# A nanobody against an ArsR family regulator

The binder covers two helices and their adjoining loops on an ArsR family transcriptional regulator from Herpetosiphonaceae. This surface mixes hydrophobic side chains, polar groups and exposed backbone.

Target sequence: MTGIIELIAQTTGCCAPASAGLNETEAEAISADFQVFAHPVRVQLLTLLTNSTDDVCVCDLEAAVAVKQPTVSYHLKLLREAGLVSCERRGPWAYYRVERERLASLKARINRHLDTWNR

Starting nanobody: QVQLVESGGGLVQAGGSLRLSCTASGRTFSSLAFAWFRQAPGKERDRVSAIGRRGRFKWYHDSVKGRFTISRDNAKNTVYLQMNSLKPEDTAVYYCAAAEYLYKLFLGGPDYWGQGTQVTVSS

Predicted complex (target, then binder):
Amino acid sequence: MTGIIELIAQTTGCCAPASAGLNETEAEAISADFQVFAHPVRVQLLTLLTNSTDDVCVCDLEAAVAVKQPTVSYHLKLLREAGLVSCERRGPWAYYRVERERLASLKARINRHLDTWNR
Amino acid sequence: QVQLVESGGGLVQAGGSLRLSCTASGRTFSSLAFAWFRQAPGKERDRVSAIGRRGRFKWYHDSVKGRFTISRDNAKNTVYLQMNSLKPEDTAVYYCAAAEYLYKLFLGGPDYWGQGTQVTVSS
Repeated sequence: MTGIIELIAQTTGCCAPASAGLNETEAEAISADFQVFAHPVRVQLLTLLTNSTDDVCVCDLEAAVAVKQPTVSYHLKLLREAGLVSCERRGPWAYYRVERERLASLKARINRHLDTWNR
Repeated sequence: QVQLVESGGGLVQAGGSLRLSCTASGRTFSSLAFAWFRQAPGKERDRVSAIGRRGRFKWYHDSVKGRFTISRDNAKNTVYLQMNSLKPEDTAVYYCAAAEYLYKLFLGGPDYWGQGTQVTVSS
């Protein structure tokens, strides 16, 4: 979406209006897309989930990485909030899956942006 | 610290079946995740299948999905690869690999490797 445009001319030195137009909003959006991947634990979790044949029990994810349960839970929450994974309770256990259409959209946005850096 | 020994390779006609075994010794088998890799002549080593330490997580390369089945038997310290409907392009040296954490079988490389067993599928 189009960012907020504010008057810049009233700035006299140390302060600029928020949002200098579409480029600032676009930079924030692409930065957020990159941040989804910008942690080793999230890379590991996504790698496991995208390569799984079935939904993965949270206990199996926790056993599959070298960090403790609270850290795994924190990063799964971040991935869920970004819309890249979803979970479903089956009895006492939570099962995780990757949202493949959402992941494909994220990858497409990042690739489109990266393509502009070498032109 | 961990030794992996593959067995069950051999010569088979296209359409046939083989079952590979990988027996682990040393460190506790149940704490390890396993994968099968293969390397055909002149090609890089490729990941074929993987299994988590509890046996619930399983992964297959698209080229073998539906034909190969990975399993583990913790009582026998053995991982299996059942290979059905074999094709000439399945011809390769098959390697068993293991890691403490499953993610390493996809990233950064396994902790332990076997010596390999030859599988040859004739047309």

Nothing here is measured in a lab: structures and outcomes alike are computed. Numbering is sequential along each chain, not by an antibody scheme. Every round makes substitutions in the reference, the best binder so far.

## CDR3 on the target's helices

Problem 1. The binder's Tyr101 rests on target Ala64, Val65 and Ala66. What does p.Tyr101Phe do to binding?

Solution. Predicted binding is essentially unchanged, and the reference stays. Phenylalanine covers the same residues, so the hydroxyl seems dispensable.

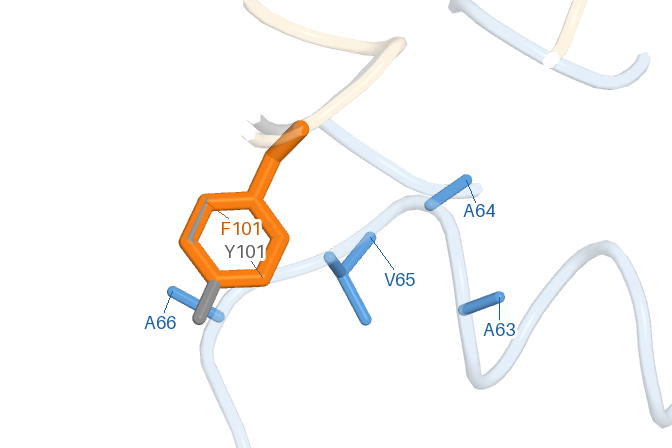
p.Tyr101Phe beside target Ala64, Val65 and Ala66, with the old side chain gray, the new one orange and the target blue. In every panel, a dashed line is a polar contact in that particular model; the text goes by what most predictions agree on, which may be fewer bonds.

Problem 2. The binder's Leu107 lies against target Gln44 and Thr47. Would p.Leu107Val make the complex more or less stable?

Solution. Far less stable, the model predicts. Valine keeps Thr47 but loses Gln44, probably because it is too short.

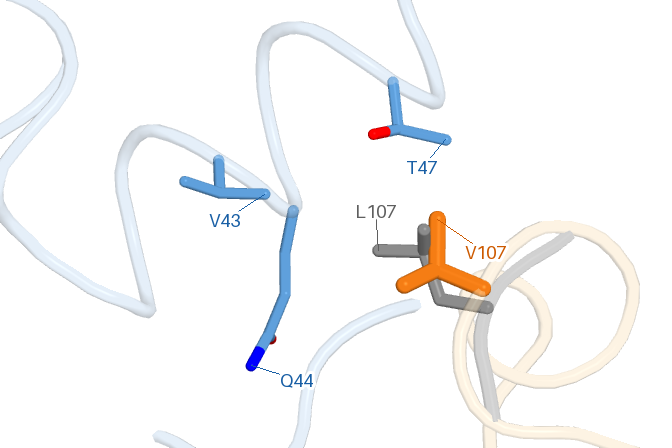
p.Leu107Val beside target Val43, Gln44 and Thr47.

Problem 3. The binder's Phe106 sits on target Thr47, Leu48 and Asn51. Briefly, how does p.Phe106Tyr change binding?

Solution. It severely erodes predicted binding, leaving no reliable docking arrangement. This site may have neither room nor a partner for the hydroxyl.

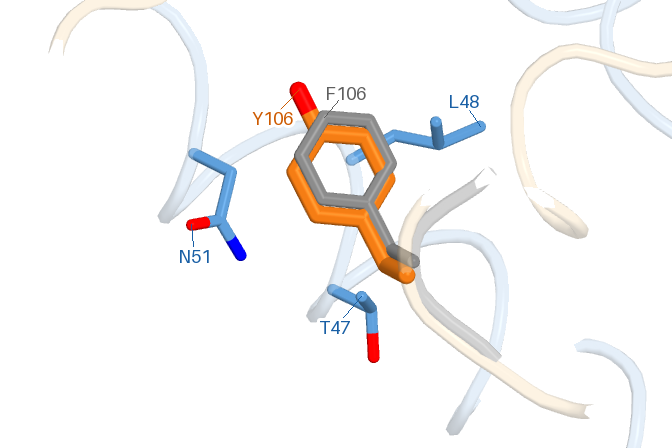
p.Phe106Tyr beside target Thr47, Leu48 and Asn51.

## Both binder loops along the helices

Problem 4. In the binder, Lys58 hydrogen-bonds through its backbone to target Thr53, while Leu107 contacts Gln44 and Thr47. What does p.Lys58Arg/p.Leu107Arg do to affinity?

Solution. It sharply reduces expected affinity, and the binder's placement becomes uncertain. Charge may suit position 107 poorly, though this round cannot separate the substitutions.

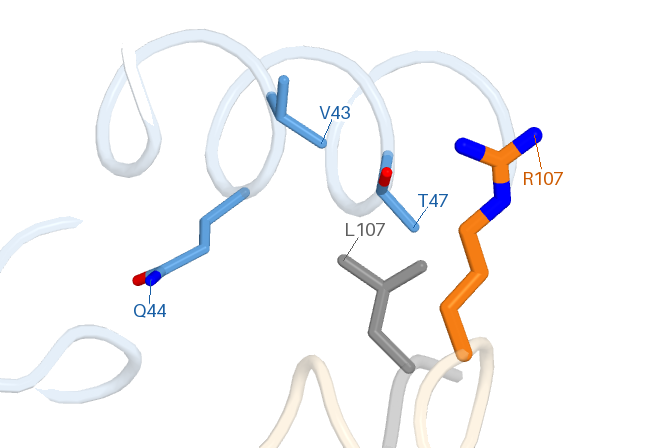
p.Leu107Arg beside target Val43, Gln44 and Thr47.

Problem 5. The binder's Phe57, in CDR2, nestles against target Leu48, Ser52 and Val56. How does p.Phe57Ile affect the thermodynamic favorability of binding?

Solution. Predicted favorability goes down. Isoleucine touches Val56 and Asp60 but loses Leu48 and Ser52, suggesting that it takes a broad ring to span this patch.

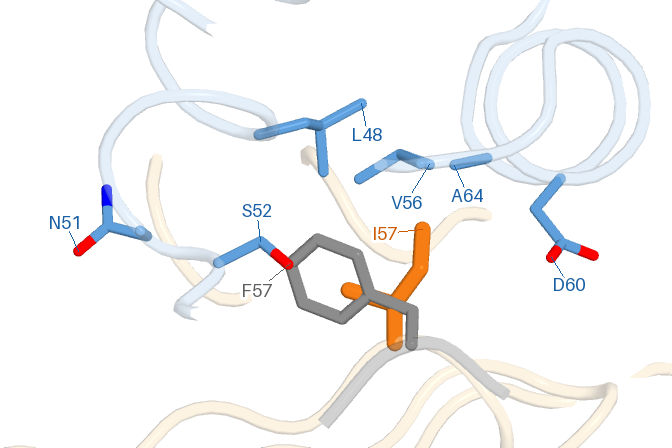
p.Phe57Ile beside target Leu48, Ser52, Val56 and Asp60.

Problem 6. The binder's Arg53 grazes target Ala63. Its Leu102 contacts Leu48 and Ala64, pairing backbones with the latter through a hydrogen bond. Explain what p.Arg53Tyr/p.Leu102Phe does to binding.

Solution. It greatly impairs modelled binding, and no dependable complex emerges. A ring at 102 might disturb the backbone pairing, but either substitution could be responsible.

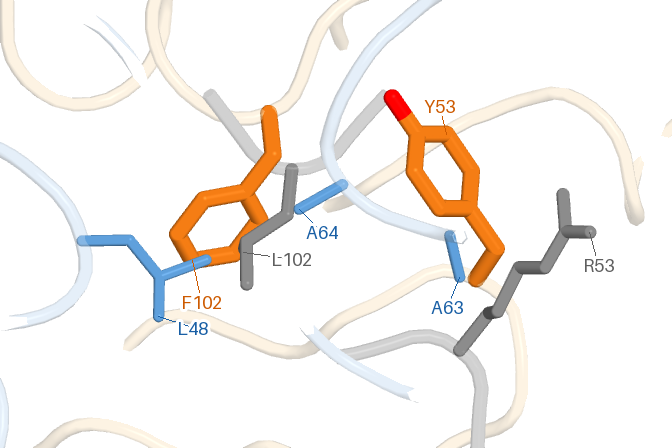
p.Arg53Tyr/p.Leu102Phe beside target Leu48, Ala63 and Ala64.

## CDR3 from the first helix to the far loop

Problem 7. The binder's Leu107 touches target Gln44 and Thr47, while its Gly109 has no lasting contact. With p.Leu107Ile/p.Gly109Glu, is the complex more or less stable?

Solution. Much less stable, by prediction. Neither new residue holds a steady target contact. Isoleucine branches near the backbone, like valine, and may fit poorly; losing glycine could also reshape the loop.

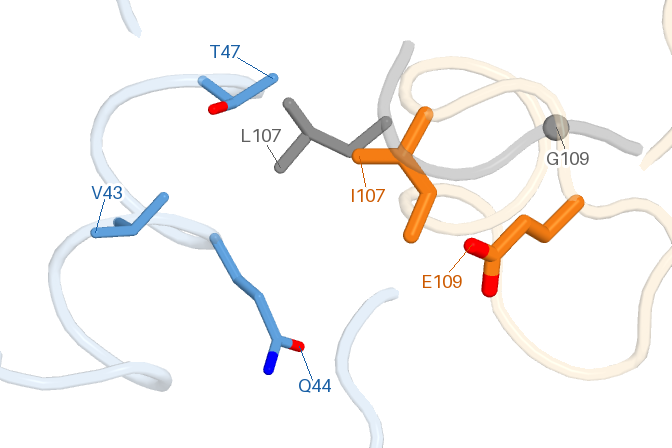
p.Leu107Ile/p.Gly109Glu with target Val43, Gln44 and Thr47.

Problem 8. Return to the binder's Tyr101, over target Ala64, Val65 and Ala66. How does p.Tyr101Val change binding?

Solution. Computed binding falls steeply, with no convincing docked position. Since phenylalanine is tolerated, the ring probably supplies coverage that valine cannot.

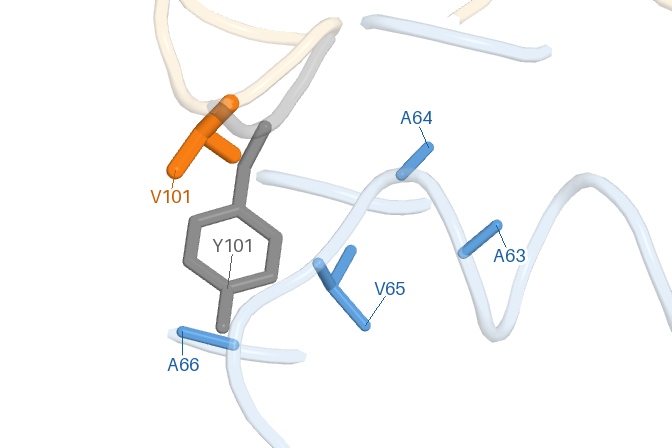
p.Tyr101Val beside target Ala64, Val65 and Ala66.

Problem 9. The binder's Tyr101 covers target Ala64 through Ala66, and its Phe106 covers Thr47, Leu48 and Asn51. What does p.Tyr101Gly/p.Phe106Trp do to affinity?

Solution. Predicted affinity drops drastically, and the binding mode is unresolved. One ring disappears while another grows, perhaps too much; either could explain the loss.

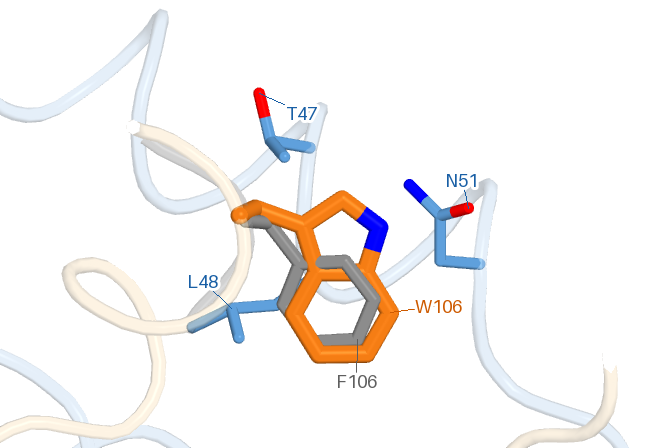
p.Phe106Trp laid onto the reference's pose beside target Thr47, Leu48 and Asn51.

## The target's aspartate, threonine and asparagine

Problem 10. The binder's Arg54 forms a salt bridge with target Asp60 and hydrogen-bonds to the Cys59 backbone. Its Leu107 meets Gln44 and Thr47. How does p.Arg54Glu/p.Leu107Gln affect the favorability of binding?

Solution. It plunges in the prediction, leaving no trustworthy complex. Glutamate may repel Asp60, and glutamine may weaken hydrophobic packing; their shares are unknown.

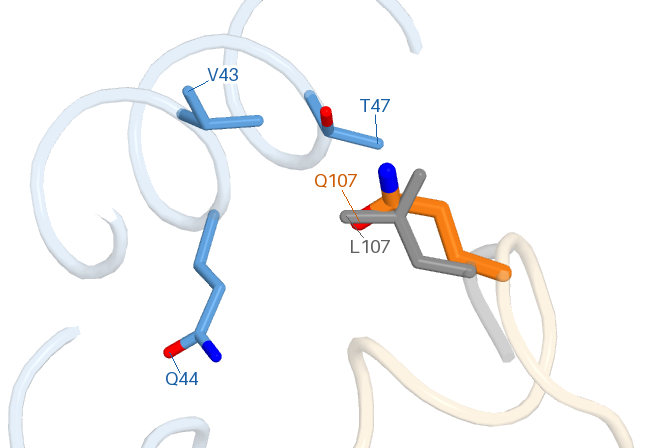
p.Leu107Gln beside target Val43, Gln44 and Thr47.

Problem 11. The binder's Lys58 makes a backbone hydrogen bond to target Thr53. What does p.Lys58Arg alone do to binding?

Solution. Expected binding is about the same, and the reference keeps lysine. Arginine only brushes Thr53. Its tolerance here points to p.Leu107Arg as the likely cause of the loss in round 4.

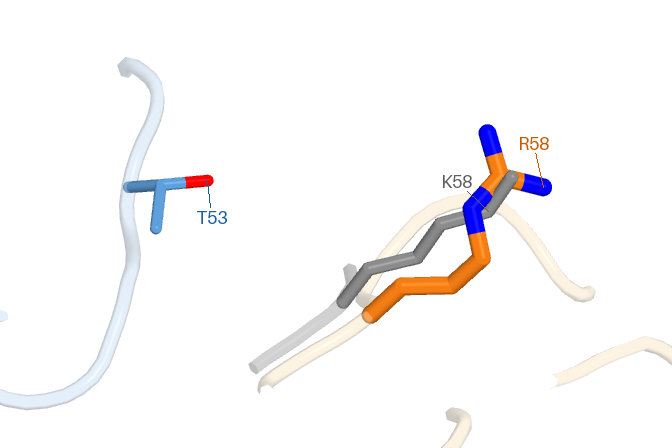
p.Lys58Arg beside target Thr53.

Problem 12. The binder's Trp59 leans on target Asn51 and hydrogen-bonds to it, including its backbone. Leu102 of the binder contacts Leu48 and pairs with Ala64. Would p.Trp59Glu/p.Leu102Tyr make the complex more or less stable?

Solution. Predicted stability is far lower, without a credible docking geometry. Crowding at 102 would fit round 6, but the new charge at 59 may also matter.

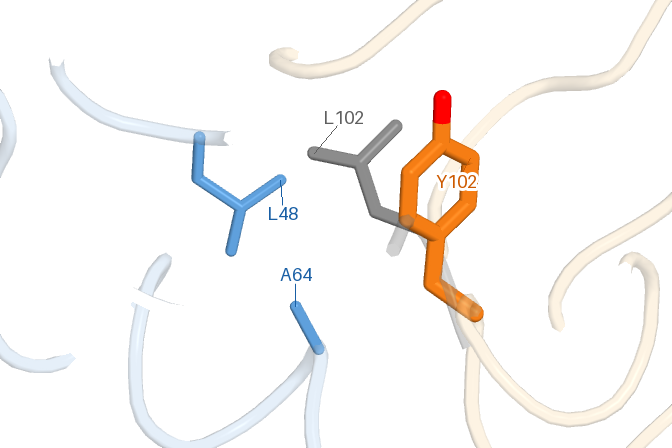
p.Leu102Tyr beside target Leu48 and Ala64.

## Around the target's Gln44

Problem 13. The binder's Arg53 skims target Ala63. Its Tyr103 lies on Gln44, Leu48 and Val65 and shares a backbone hydrogen bond with Ala64. How does p.Arg53Ile/p.Tyr103Arg change binding?

Solution. It badly erodes modelled binding, and the binder finds no clear seat. Arginine may suit this largely hydrophobic site poorly, although its effect is not isolated.

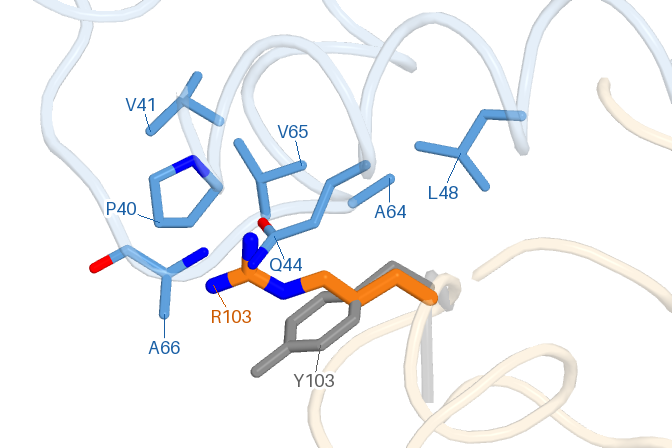
p.Tyr103Arg laid onto the reference's pose beside target Gln44, Leu48, Ala64 and Val65.

Problem 14. The binder's Trp59 touches and hydrogen-bonds to target Asn51, and its Leu107 touches Gln44 and Thr47. What does p.Trp59Phe/p.Leu107Phe do to affinity?

Solution. It raises predicted affinity, and this design becomes the reference. Phe59 still rests on Asn51, without the hydrogen bonds. Phe107 keeps Gln44 and Thr47 and also reaches Val43. Wider helix coverage is a plausible reason, but neither substitution is tested alone.

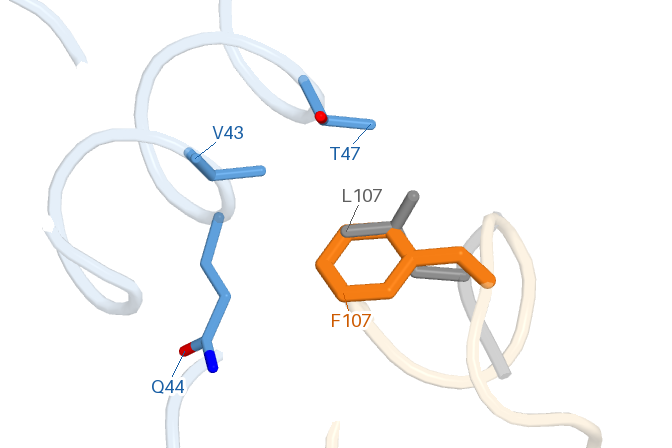
p.Leu107Phe beside target Val43, Gln44 and Thr47.

Problem 15. The binder's Leu102 now contacts target Leu48 and Ala64, and its Tyr103 contacts Gln44 and Val65; both pair with Ala64's backbone. How does p.Leu102Trp/p.Tyr103Leu affect the favorability of binding?

Solution. Computed favorability goes far down, with no reliable fit. Moving the bulk from 103 to 102 may disrupt the backbone pairing, though either substitution might suffice.

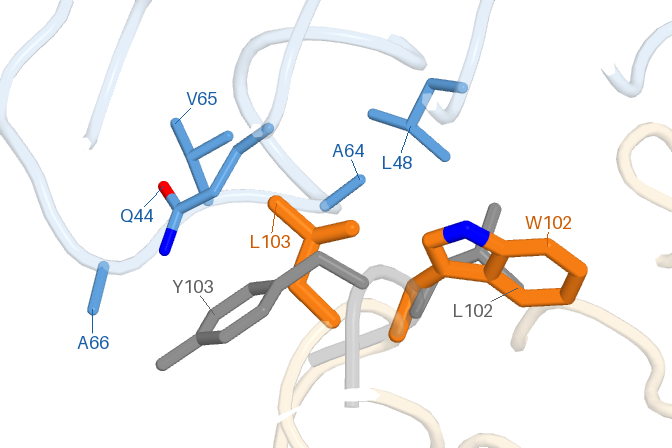
p.Leu102Trp/p.Tyr103Leu beside target Gln44, Leu48, Ala64 and Val65.

## Around the target's Leu48 and Asn51

Problem 16. The binder's Phe106 still covers target Thr47, Leu48 and Asn51. Explain what p.Phe106Glu does to binding.

Solution. It strongly impairs predicted binding, leaving the docking undefined. Burying a charge against Leu48 is probably costly. Together with the tyrosine result, this suggests a site that needs a wholly nonpolar side chain.

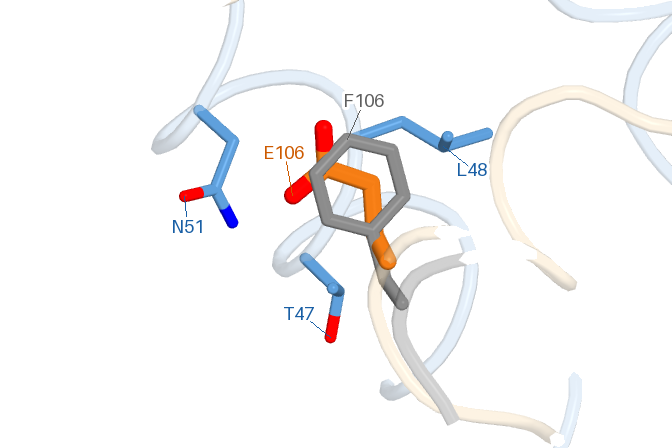
p.Phe106Glu laid onto the reference's pose beside target Thr47, Leu48 and Asn51.

Problem 17. The binder's Phe57 spans target Leu48, Ser52 and Val56. Does p.Phe57Asp make the complex more or less stable?

Solution. Far less stable in the model, which settles on no firm arrangement. Aspartate removes the ring and brings negative charge near target Asp60, which may explain why it fares worse than isoleucine.

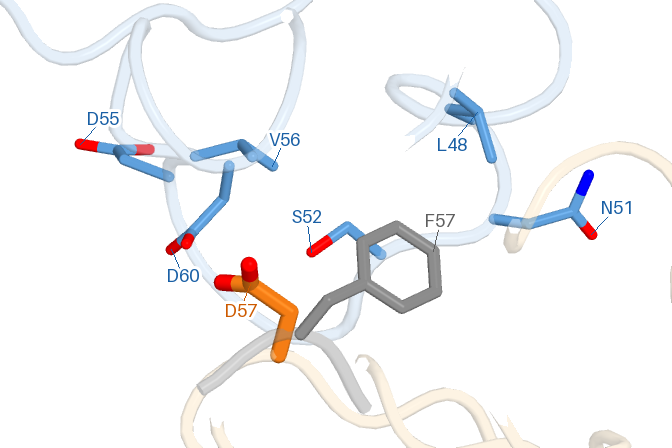
p.Phe57Asp laid onto the reference's pose beside target Leu48, Ser52, Val56 and Asp60.

Problem 18. The binder's Phe59 rests on target Asn51. Briefly, how does p.Phe59Ser change binding?

Solution. It boosts predicted binding and becomes the reference. Serine still touches Asn51, so its contacts do not explain the gain. A smaller residue may let the neighboring backbone settle closer: in this design, the binder's Lys58 pairs backbones with target Thr53, and framework Tyr60 also touches Thr53.

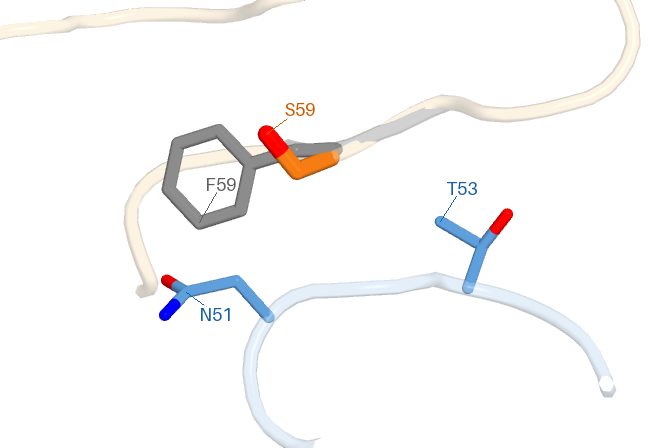
p.Phe59Ser beside target Asn51 and Thr53.

## What this target wants

The best design carries p.Trp59Ser/p.Leu107Phe. It is predicted to bind far better than the starting nanobody, with a confidently modelled interface.

Final nanobody: QVQLVESGGGLVQAGGSLRLSCTASGRTFSSLAFAWFRQAPGKERDRVSAIGRRGRFKSYHDSVKGRFTISRDNAKNTVYLQMNSLKPEDTAVYYCAAAEYLYKLFFGGPDYWGQGTQVTVSS

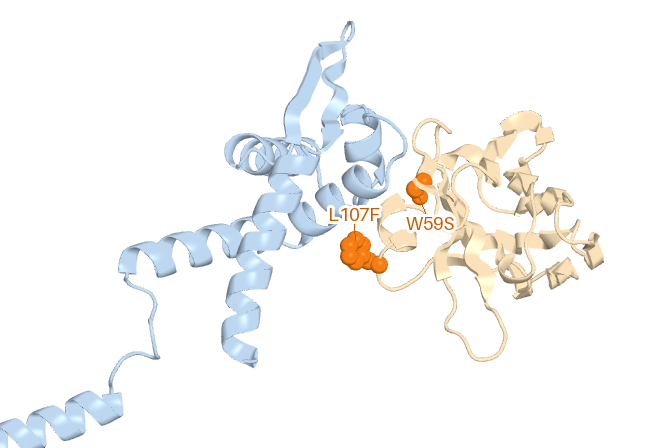
The final complex, with the target pale blue, the binder pale orange and side chains that differ from the start as orange spheres.

The predictions favor hydrophobic coverage around the target's Leu48. In the binder, that means phenylalanine at 57 and 106 and a tyrosine or phenylalanine ring at 101. They also favor Phe107 across target Val43, Gln44 and Thr47, though it arrives with another substitution. Binder position 59 needs no ring and does best with serine, while 58 accepts lysine or arginine.

The best design retains the binder's Leu102 and Tyr103, paired with target Ala64's backbone, and its Arg54 and Arg56, salt-bridged to target Asp60. Support for these is less direct, since Arg56 is never varied and the others change only alongside another substitution.

The predictions disfavor valine at binder positions 101 and 107, isoleucine or aspartate at 57, and tyrosine or glutamate at 106. Less certainly, they argue against rings at 102, arginine at 103 or 107, and negative charge at 54.